Biochemist: The target is a PEP-CTERM system TPR-repeat lipoprotein from Alphaproteobacteria.

Target sequence: MSYGALTLLFDHQFEKALDWAERARDVPNCQYWATAHAVVALANLGRDKDLAKMVHNLMVEEPKFSRSFAKKKLFYLKRDDQMELYLAGLAKAGIPA

Starting minibinder: NPDEDFTNFSMQMGTQRIEAKGRNASPAKREKAEKRAERAFRRARKTSKSAREVFRRVMRETRKVIREILA

This is the structural model for those sequences.
């Protein structure tokens, strides 16, 4: 369950967010959202080798994933700074527009 | 802000459940379901008196959308 990672991302606790996201990915039938949250966390931590591997996993799990895809799906983020933080992390990771 | 965090949590849960339950539905059916959910969730946030009410309404709408997509 990936929702704890998202809260931690917005609290700028990127190491904890990554830990939660990785544990959520171990659950059978895990959705690609745990992987996406891990990408944002790794981008913010500057862990480029781990980031590249996680981006690969994300694109395999959801080939249509893009920053516009994420913006549409995360419509419920009330604050602009929350959306900006998430999309900036994806951009730093090289996720296409 | 705990209420904003809880509201985000509620909507994340609803959105992800709809996506998971509808992954075998046609693209058109999935798009219709997602648009219905987005409208309902935005209305719930706008018109609810509390984060708890938002949660209840989001979960109710999620169940309705899942029933429709699986029909």
């Amino acid at each position: 369950m990936s929702y704890g990672a998202l809260t931690l991302l917005f609290d700028h606790q990127f190491e904890k967010a990554l830990d939660w996201a990785e544990r959520a990915r171990d659950v059978p039938n895990c959705q690609y959202w745990a992987t996406a949250h891990a990408v944002v966390a790794l981008a913010n931590l500057g862990r480029d080798k781990d980031l590249a591997k996680m981006v690969h996993n994300l694109m395999v799990e959801e080939p249509k994933f893009s920053r516009s895809f994420a913006k549409k799906k995360l419509f419920y983020l009330k604050r602009d700074d929350q959306m900006e933080l998430y999309l900036a992390g994806l951009a730093k990771a090289g996720i296409p527009a | 802000n705990p209420d904003e965090d809880f509201t985000n949590f509620s909507m994340q849960m609803g959105t992800q459940r709809i996506e998971a339950k509808g992954r075998n539905a046609s693209p058109a059916k999935r798009e219709k379901a997602e648009k219905r959910a987005e409208r309902a969730f935005r209305r719930a946030r706008k018109t609810s008196k509390s984060a708890r009410e938002v949660f209840r309404r989001v979960m109710r709408e999620t169940r309705k959308v899942i029933r429709e997509i699986l029909a």

Structural biologist: All the structures and binding effects here come from computation, not from measurement.

Biochemist: The first variant changes the binder's E to H at position 19, E to V at 38 and R to E at 45. What do the original residues touch?

Structural biologist: E19 hydrogen-bonds to the target's Y32 and W33, E38 rests on its F75, and R45 lies along its Y76 and K78, bonding to the Y76 backbone. Predicted binding is weaker, with no reliable placement on the target. An acid at 45 may lose that backbone bond. The starting design remains our template, the best so far.

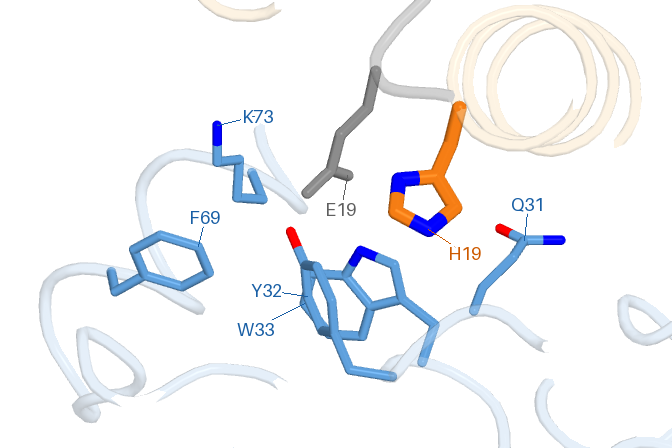
E to H at position 19 near target Y32, W33 and K73, with old side chains gray, new ones orange and target residues blue. These views use one predicted model apiece and draw its polar contacts as dashes; the discussion ignores those that don't recur across predictions.

Biochemist: What about D to E at position 5, Q to G at 16 and E to N at 38?

Structural biologist: D5 touches target T7 and E38 target F75, while Q16 hydrogen-bonds to the target's S2 and Q31 backbone and leans on W33. This variant is predicted to bind worse, and its pose is uncertain. Glycine removes a side chain and tends to loosen helices, which could contribute.

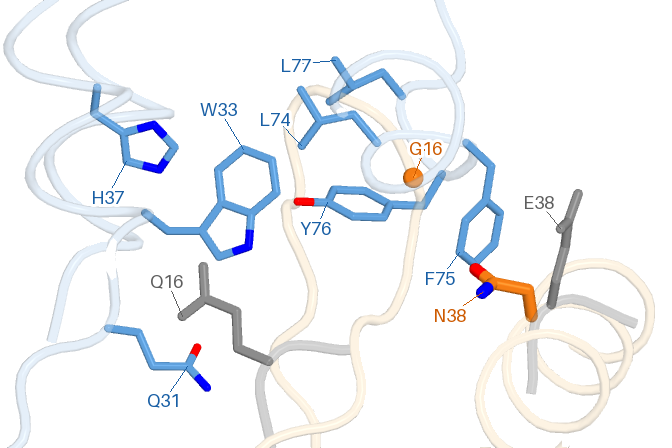
Q to G at 16 and E to N at 38, overlaid on the template's pose near target Q31, W33 and F75.

Biochemist: And E to H at position 34 with E to K at 38?

Structural biologist: E34 forms a salt bridge with target K73, and E38 covers target F75. The pair is predicted to impair binding. No dependable complex emerges, but losing two acids and adding a lysine near K73 plausibly spoils the charge match.

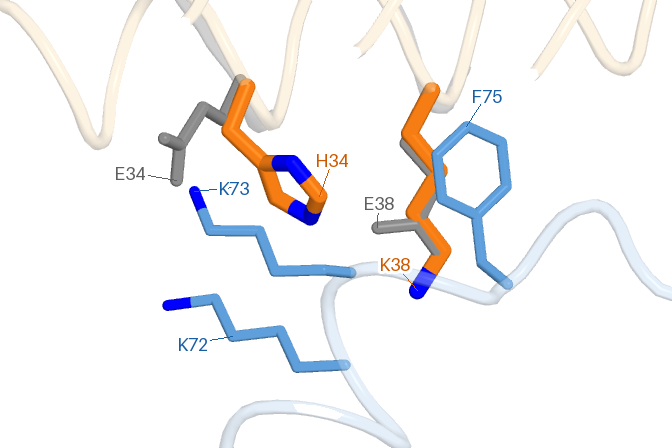
E to H at 34 and E to K at 38, beside target K72, K73 and F75.

Biochemist: Suppose we take F to T at position 9, Q to L at 16 and E to V at 38.

Structural biologist: F9 packs against target Y3, Q16 bonds to target S2 and Q31, and E38 meets target F75. These mutations are predicted to be harmful together, leaving the pose unresolved. Threonine offers less surface than phenylalanine, and leucine's side chain cannot hydrogen-bond; either might matter.

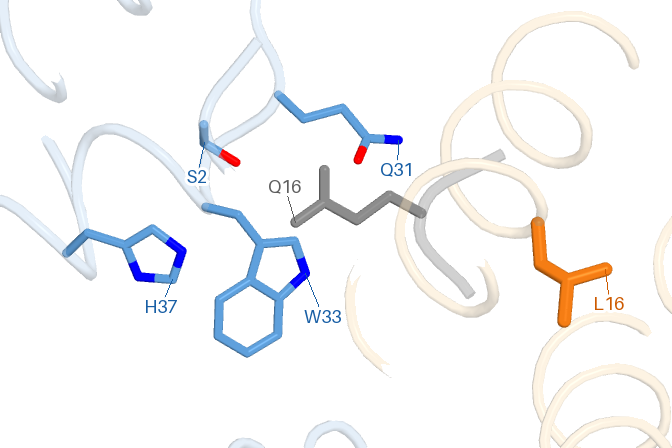
Q to L at 16, overlaid on the template's pose near target S2, Q31 and W33.

Biochemist: How about E to K at position 4 and R to P at 30?

Structural biologist: E4 lies against target R79, and R30 sits near the like-charged target K64. Predicted binding is weaker, without a trustworthy pose. Any relief of repulsion at 30 may be outweighed by proline straining the second helix, or by lysine facing R79.

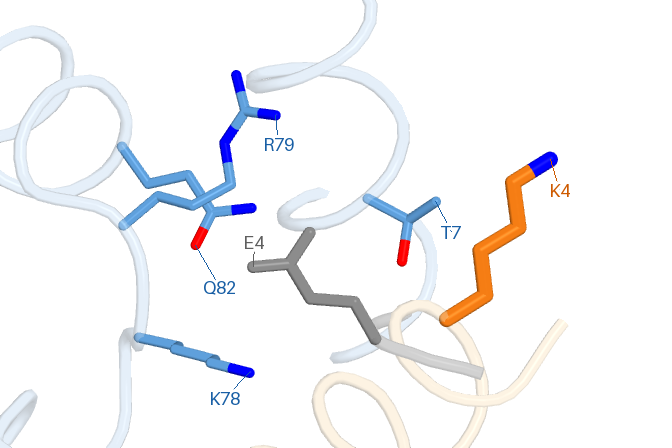
E to K at 4, overlaid on the template's pose near target K78, R79 and Q82.

Biochemist: Take N to D at position 8, Q to F at 12 and R to S at 45.

Structural biologist: N8 hydrogen-bonds to target Q82, Q12 nestles among target Y3, L6 and Y76, and R45 bonds to the Y76 backbone. The combination is predicted to bind worse and has no clear docking position. Serine is probably too short to replace arginine, and phenylalanine may crowd its neighbours.

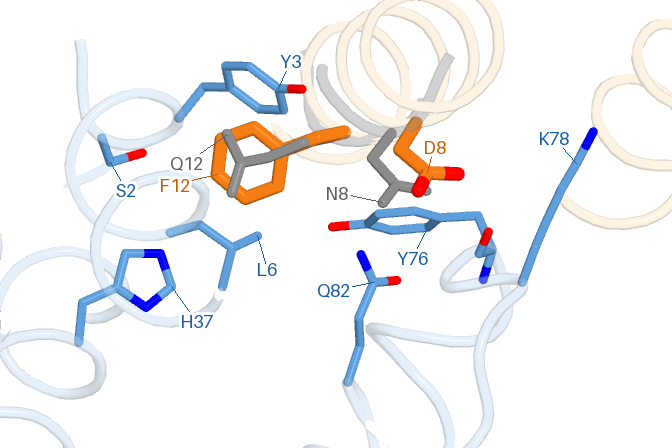
Q to F at 12 and N to D at 8, with target Y3, L6, Y76 and Q82.

Biochemist: What follows from E to D at position 4, E to R at 34 and E to G at 38?

Structural biologist: Those glutamates meet the target's R79, K73 and F75, respectively. Replacing them is predicted to impair binding. The pose is unreliable, though arginine at 34 would presumably repel its former salt-bridge partner.

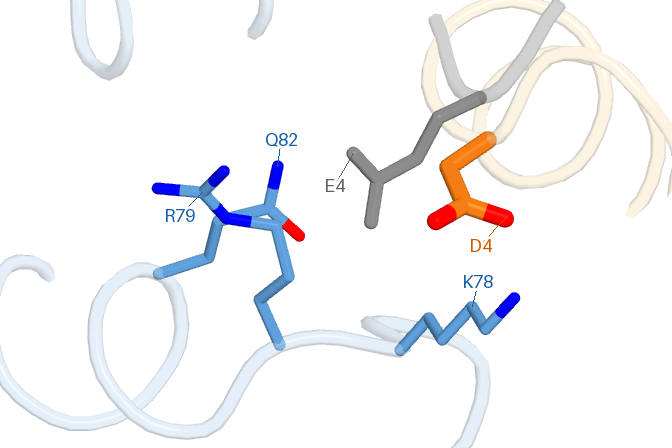
E to D at 4, overlaid on the template's pose near target K78, R79 and Q82.

Biochemist: What about Q to E at position 12 with N to K at 24?

Structural biologist: Q12 packs against target Y3, L6 and Y76, while N24 has no lasting contact. Predicted binding is much stronger, and this becomes the template. E12 gives up Y3, keeps L6 and Y76, and gains a hydrogen bond to target H37. A carboxylate suits a histidine donor, and K24 makes no steady contact, so E12 is the likelier cause, though the two change together.

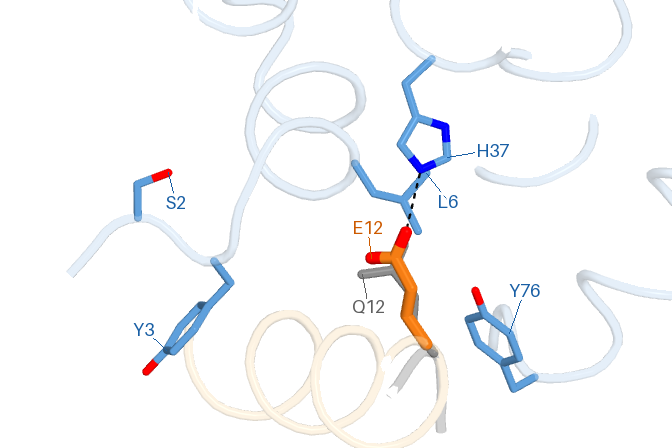
Q to E at 12, among target Y3, L6, H37 and Y76.

Biochemist: On that template, how do D to A at position 5 and E to Q at 19 fare?

Structural biologist: D5 now touches target Y3 and T7. E19 packs against target C30 and Y32, hydrogen-bonds to Y32 and W33, and forms a salt bridge with K73. The variant is predicted to bind far worse. A5 retains only Y3. Q19 keeps both hydrogen bonds but loses the packing and the salt bridge, and the binder's Q16 slips off target C30. The missing charge at 19 is a likely culprit.

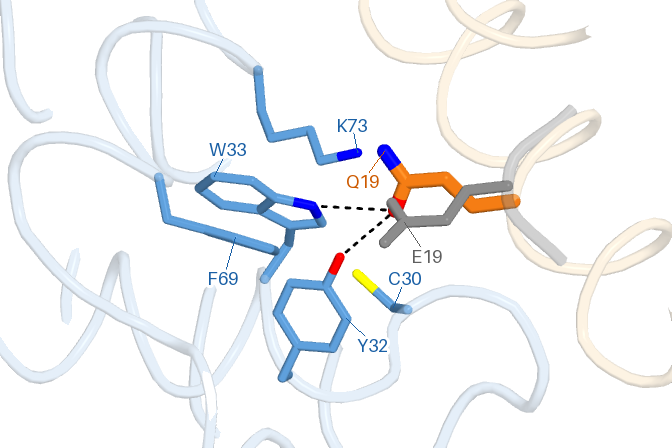
E to Q at 19, with target C30, Y32, W33 and K73.

Biochemist: And E to Y at position 12, R to L at 23 and F to Y at 41?

Structural biologist: E12 bonds to target H37, R23 grazes target C30 and Y32, and F41 rests on target F75. The set is predicted to be very harmful, with no convincing pose. Tyrosine at 12 may be too bulky to reproduce the H37 bond.

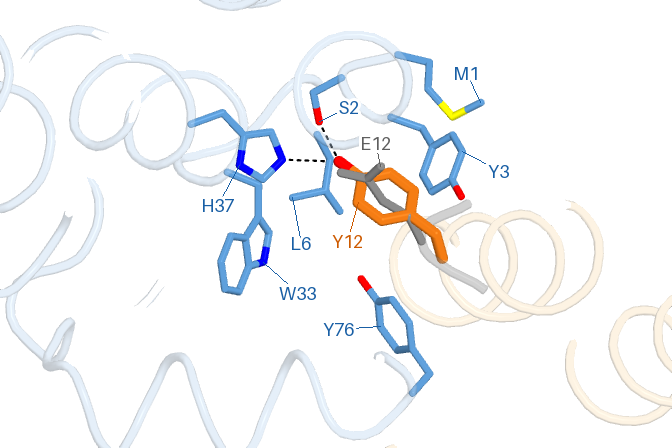
E to Y at 12, near target L6, W33, H37 and Y76.

Biochemist: Consider T to F at position 15 with E to Q at 19.

Structural biologist: T15 touches target F75 and Y76, and E19 links target Y32, W33 and K73. Predicted binding is much weaker, and the binder's placement is uncertain. Neutralizing position 19 is again suspect, so this says little about phenylalanine itself.

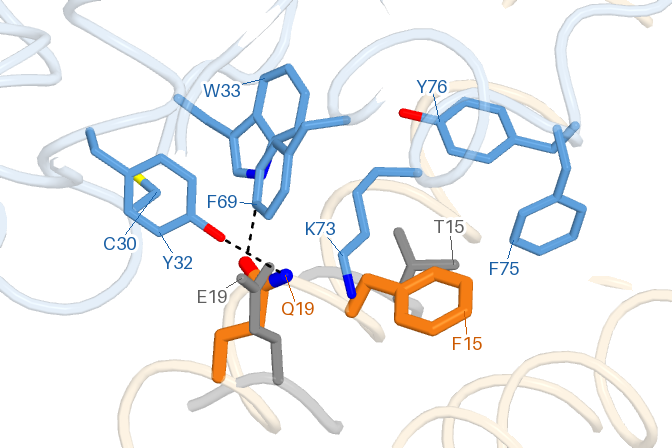
E to Q at 19 and T to F at 15, near target Y32, W33, K73 and F75.

Biochemist: What happens with E to D at position 19, E to Y at 38 and R to I at 42?

Structural biologist: E19 has those same partners, while E38 and R42 both lean on target F75. The mutations are predicted to impair binding severely. Y38 and I42 still touch F75, and D19 keeps Y32 and the K73 salt bridge, but loses W33 and C30. The binder's D5 also leaves target T7, and its T15 leaves target Y76. I infer that reach matters at 19 as well as charge.

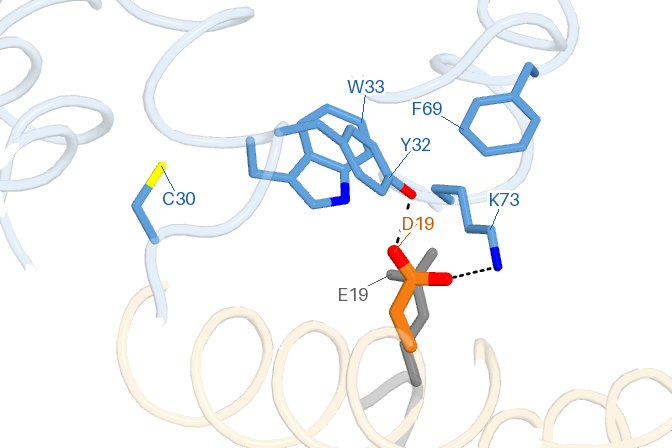
E to D at 19, with target C30, Y32, W33 and K73.

Biochemist: How about R to L at position 52 and F to K at 55?

Structural biologist: Both sit on the binder's third helix without steady target contacts. The pair is predicted to be harmless, leaving binding about the same. The new residues don't engage the target either, which probably explains it, and the template is unchanged.

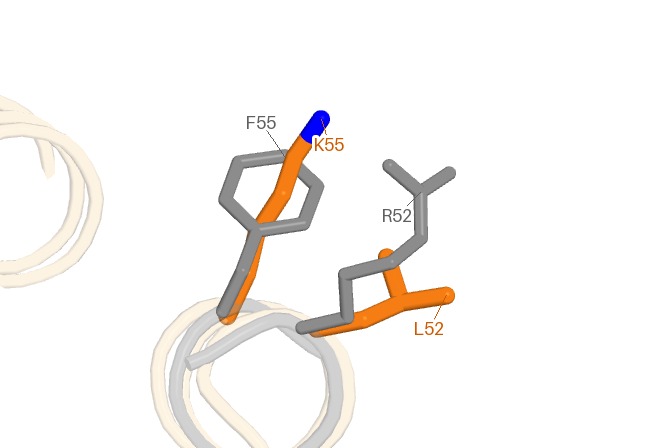
R to L at 52 and F to K at 55, with no target residue close enough to draw.

Biochemist: What of D to L at position 5, M to W at 11 and T to Y at 15?

Structural biologist: D5 contacts target Y3 and T7, M11 lies on target Y76, and T15 meets both F75 and Y76. This variant is predicted to bind much worse and lacks a credible pose. Two large rings introduced beside Y76 may overcrowd it.

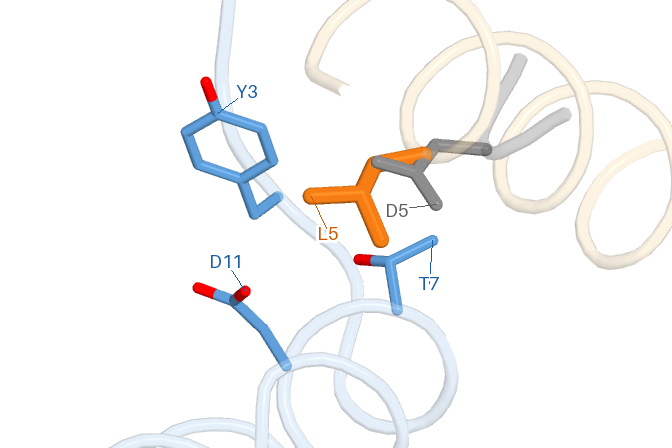
D to L at 5, beside target Y3, T7 and D11.

Biochemist: And D to W at position 5, N to Q at 8 and M to W at 11?

Structural biologist: D5 and M11 sit as before, while N8 only brushes the target's F10, Y76, L77, K78 and Q82. Predicted binding is far weaker, again with no settled pose. Tryptophan at 11 is common to this variant and the previous one, hinting that it fits poorly, but both also enlarge position 5.

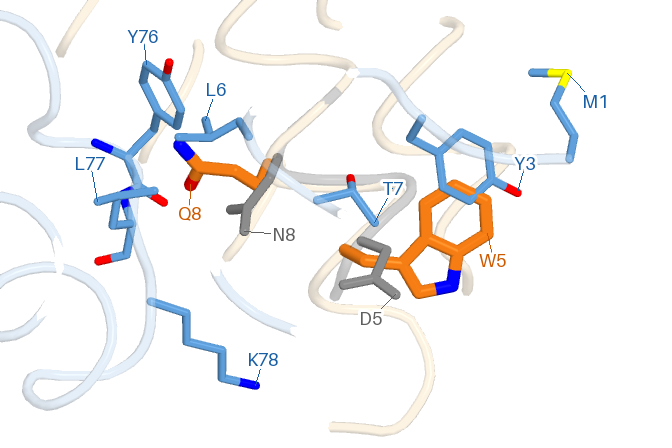
D to W at 5 and N to Q at 8, overlaid on the template's pose near target Y3, T7 and K78.

Biochemist: Take D to A at position 5, S to V at 10 and T to F at 15.

Structural biologist: D5 touches target Y3 and T7, S10 has no steady partner, and T15 meets target F75 and Y76. Together they are predicted to improve binding, and all three enter the template. A5 keeps Y3, V10 stays out of contact, and F15 packs against target K73 and F75. The binder's N8 gains packing on target L77 and a bond to the K78 backbone, while its E19 loses packing on Y32 but keeps the hydrogen bond.

The new ring may cover more nonpolar surface, though no mutation is isolated. Since A5 and F15 are tolerated here, their earlier setbacks point more firmly to glutamine at 19.

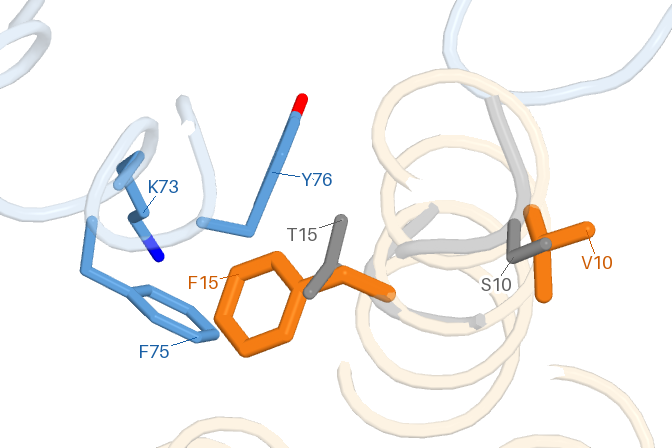
T to F at 15 and S to V at 10, with target K73, F75 and Y76.

Biochemist: From there, what about M to I at position 11 and I to V at 69?

Structural biologist: M11 packs against target Y76, whereas I69, on the third helix, has no regular target contact. The pair is predicted to be strongly harmful, and the pose becomes doubtful. Branched isoleucine may not settle against the tyrosine as flexible methionine does.

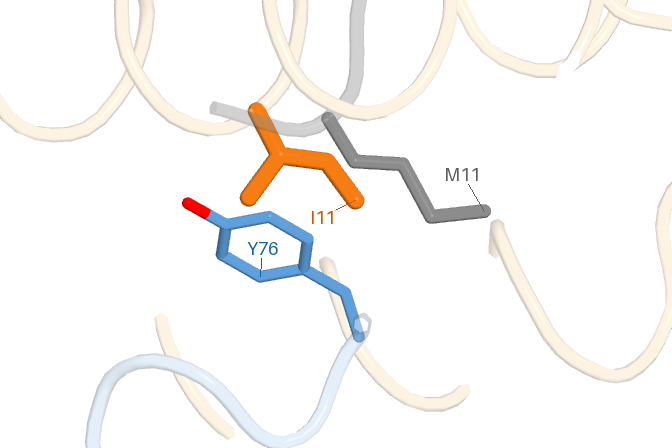
M to I at 11, beside target Y76.

Biochemist: And M to I at position 11 with F to K at 55 and E to D at 68?

Structural biologist: Of the three, only M11 steadily touches the target, at Y76. The variant is predicted to bind far worse, with no reliable complex. Isoleucine at 11 now accompanies two large losses with different companions, making it the probable cause.

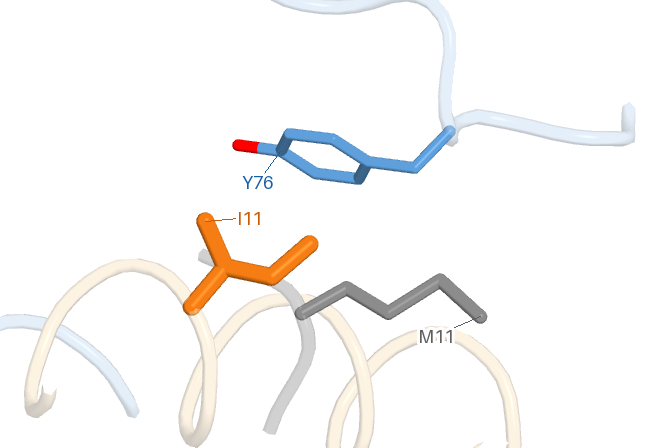
M to I at 11, next to target Y76.

Biochemist: What about E to Q at position 19, A to P at 51 and M to D at 59?

Structural biologist: E19 contacts target C30, Y32, W33 and K73; the other two have no stable target partners. Predicted binding is much weaker, and the pose cannot be trusted. Losing the salt bridge fits the earlier pattern, but proline and aspartate could also destabilize the third helix.

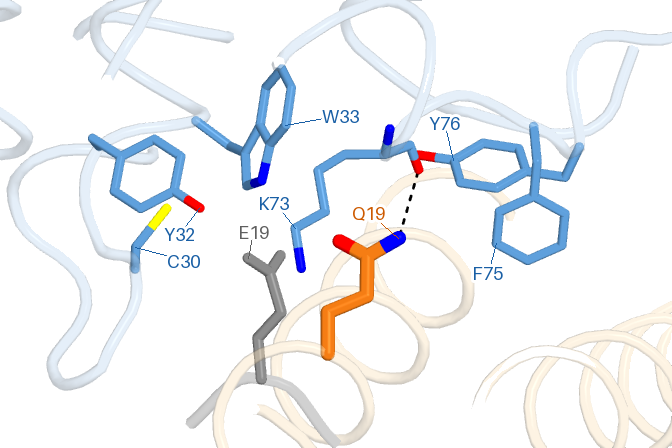
E to Q at 19, near target C30, Y32, W33 and K73.

Biochemist: Which design is best overall?

Structural biologist: The one carrying A5, V10, E12, F15 and K24. It has a confidently modelled interface and is predicted to bind far better than the start.

Final sequence: NPDEAFTNFVMEMGFQRIEAKGRKASPAKREKAEKRAERAFRRARKTSKSAREVFRRVMRETRKVIREILA

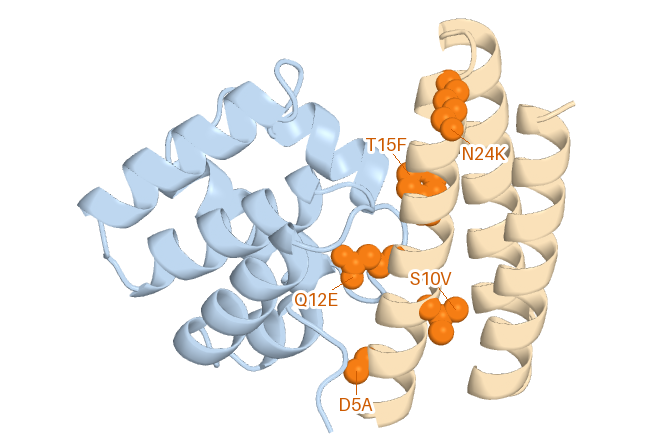
The whole final complex, with the target pale blue, the binder pale orange and side chains that differ from the start as orange spheres.

Biochemist: So what does this target want from a binder?

Structural biologist: The predictions favor well-placed glutamates amid packing against the target's aromatic rings. On the binder's first helix, E12 bonds to target H37, E19 has the charge and length to join target Y32, W33 and K73, and E4 pairs with target R79. Small A5, along with F6 and F9, meets target Y3. N8 bonds to target Q82 and the K78 backbone, flexible M11 lies on target Y76, F15 covers target K73 and F75, and Q16 rests on target C30 and W33.

On the second helix, E34 also pairs with target K73, while E38, F41 and R42 surround target F75, and long R45 reaches the target's Y76 backbone.

The predictions argue against neutralizing or shortening E19, isoleucine or tryptophan at 11, large rings at 12, and positive charges facing the target's K73 or R79. Every variant changes several residues, so these preferences are inferences, best supported at positions 19 and 11.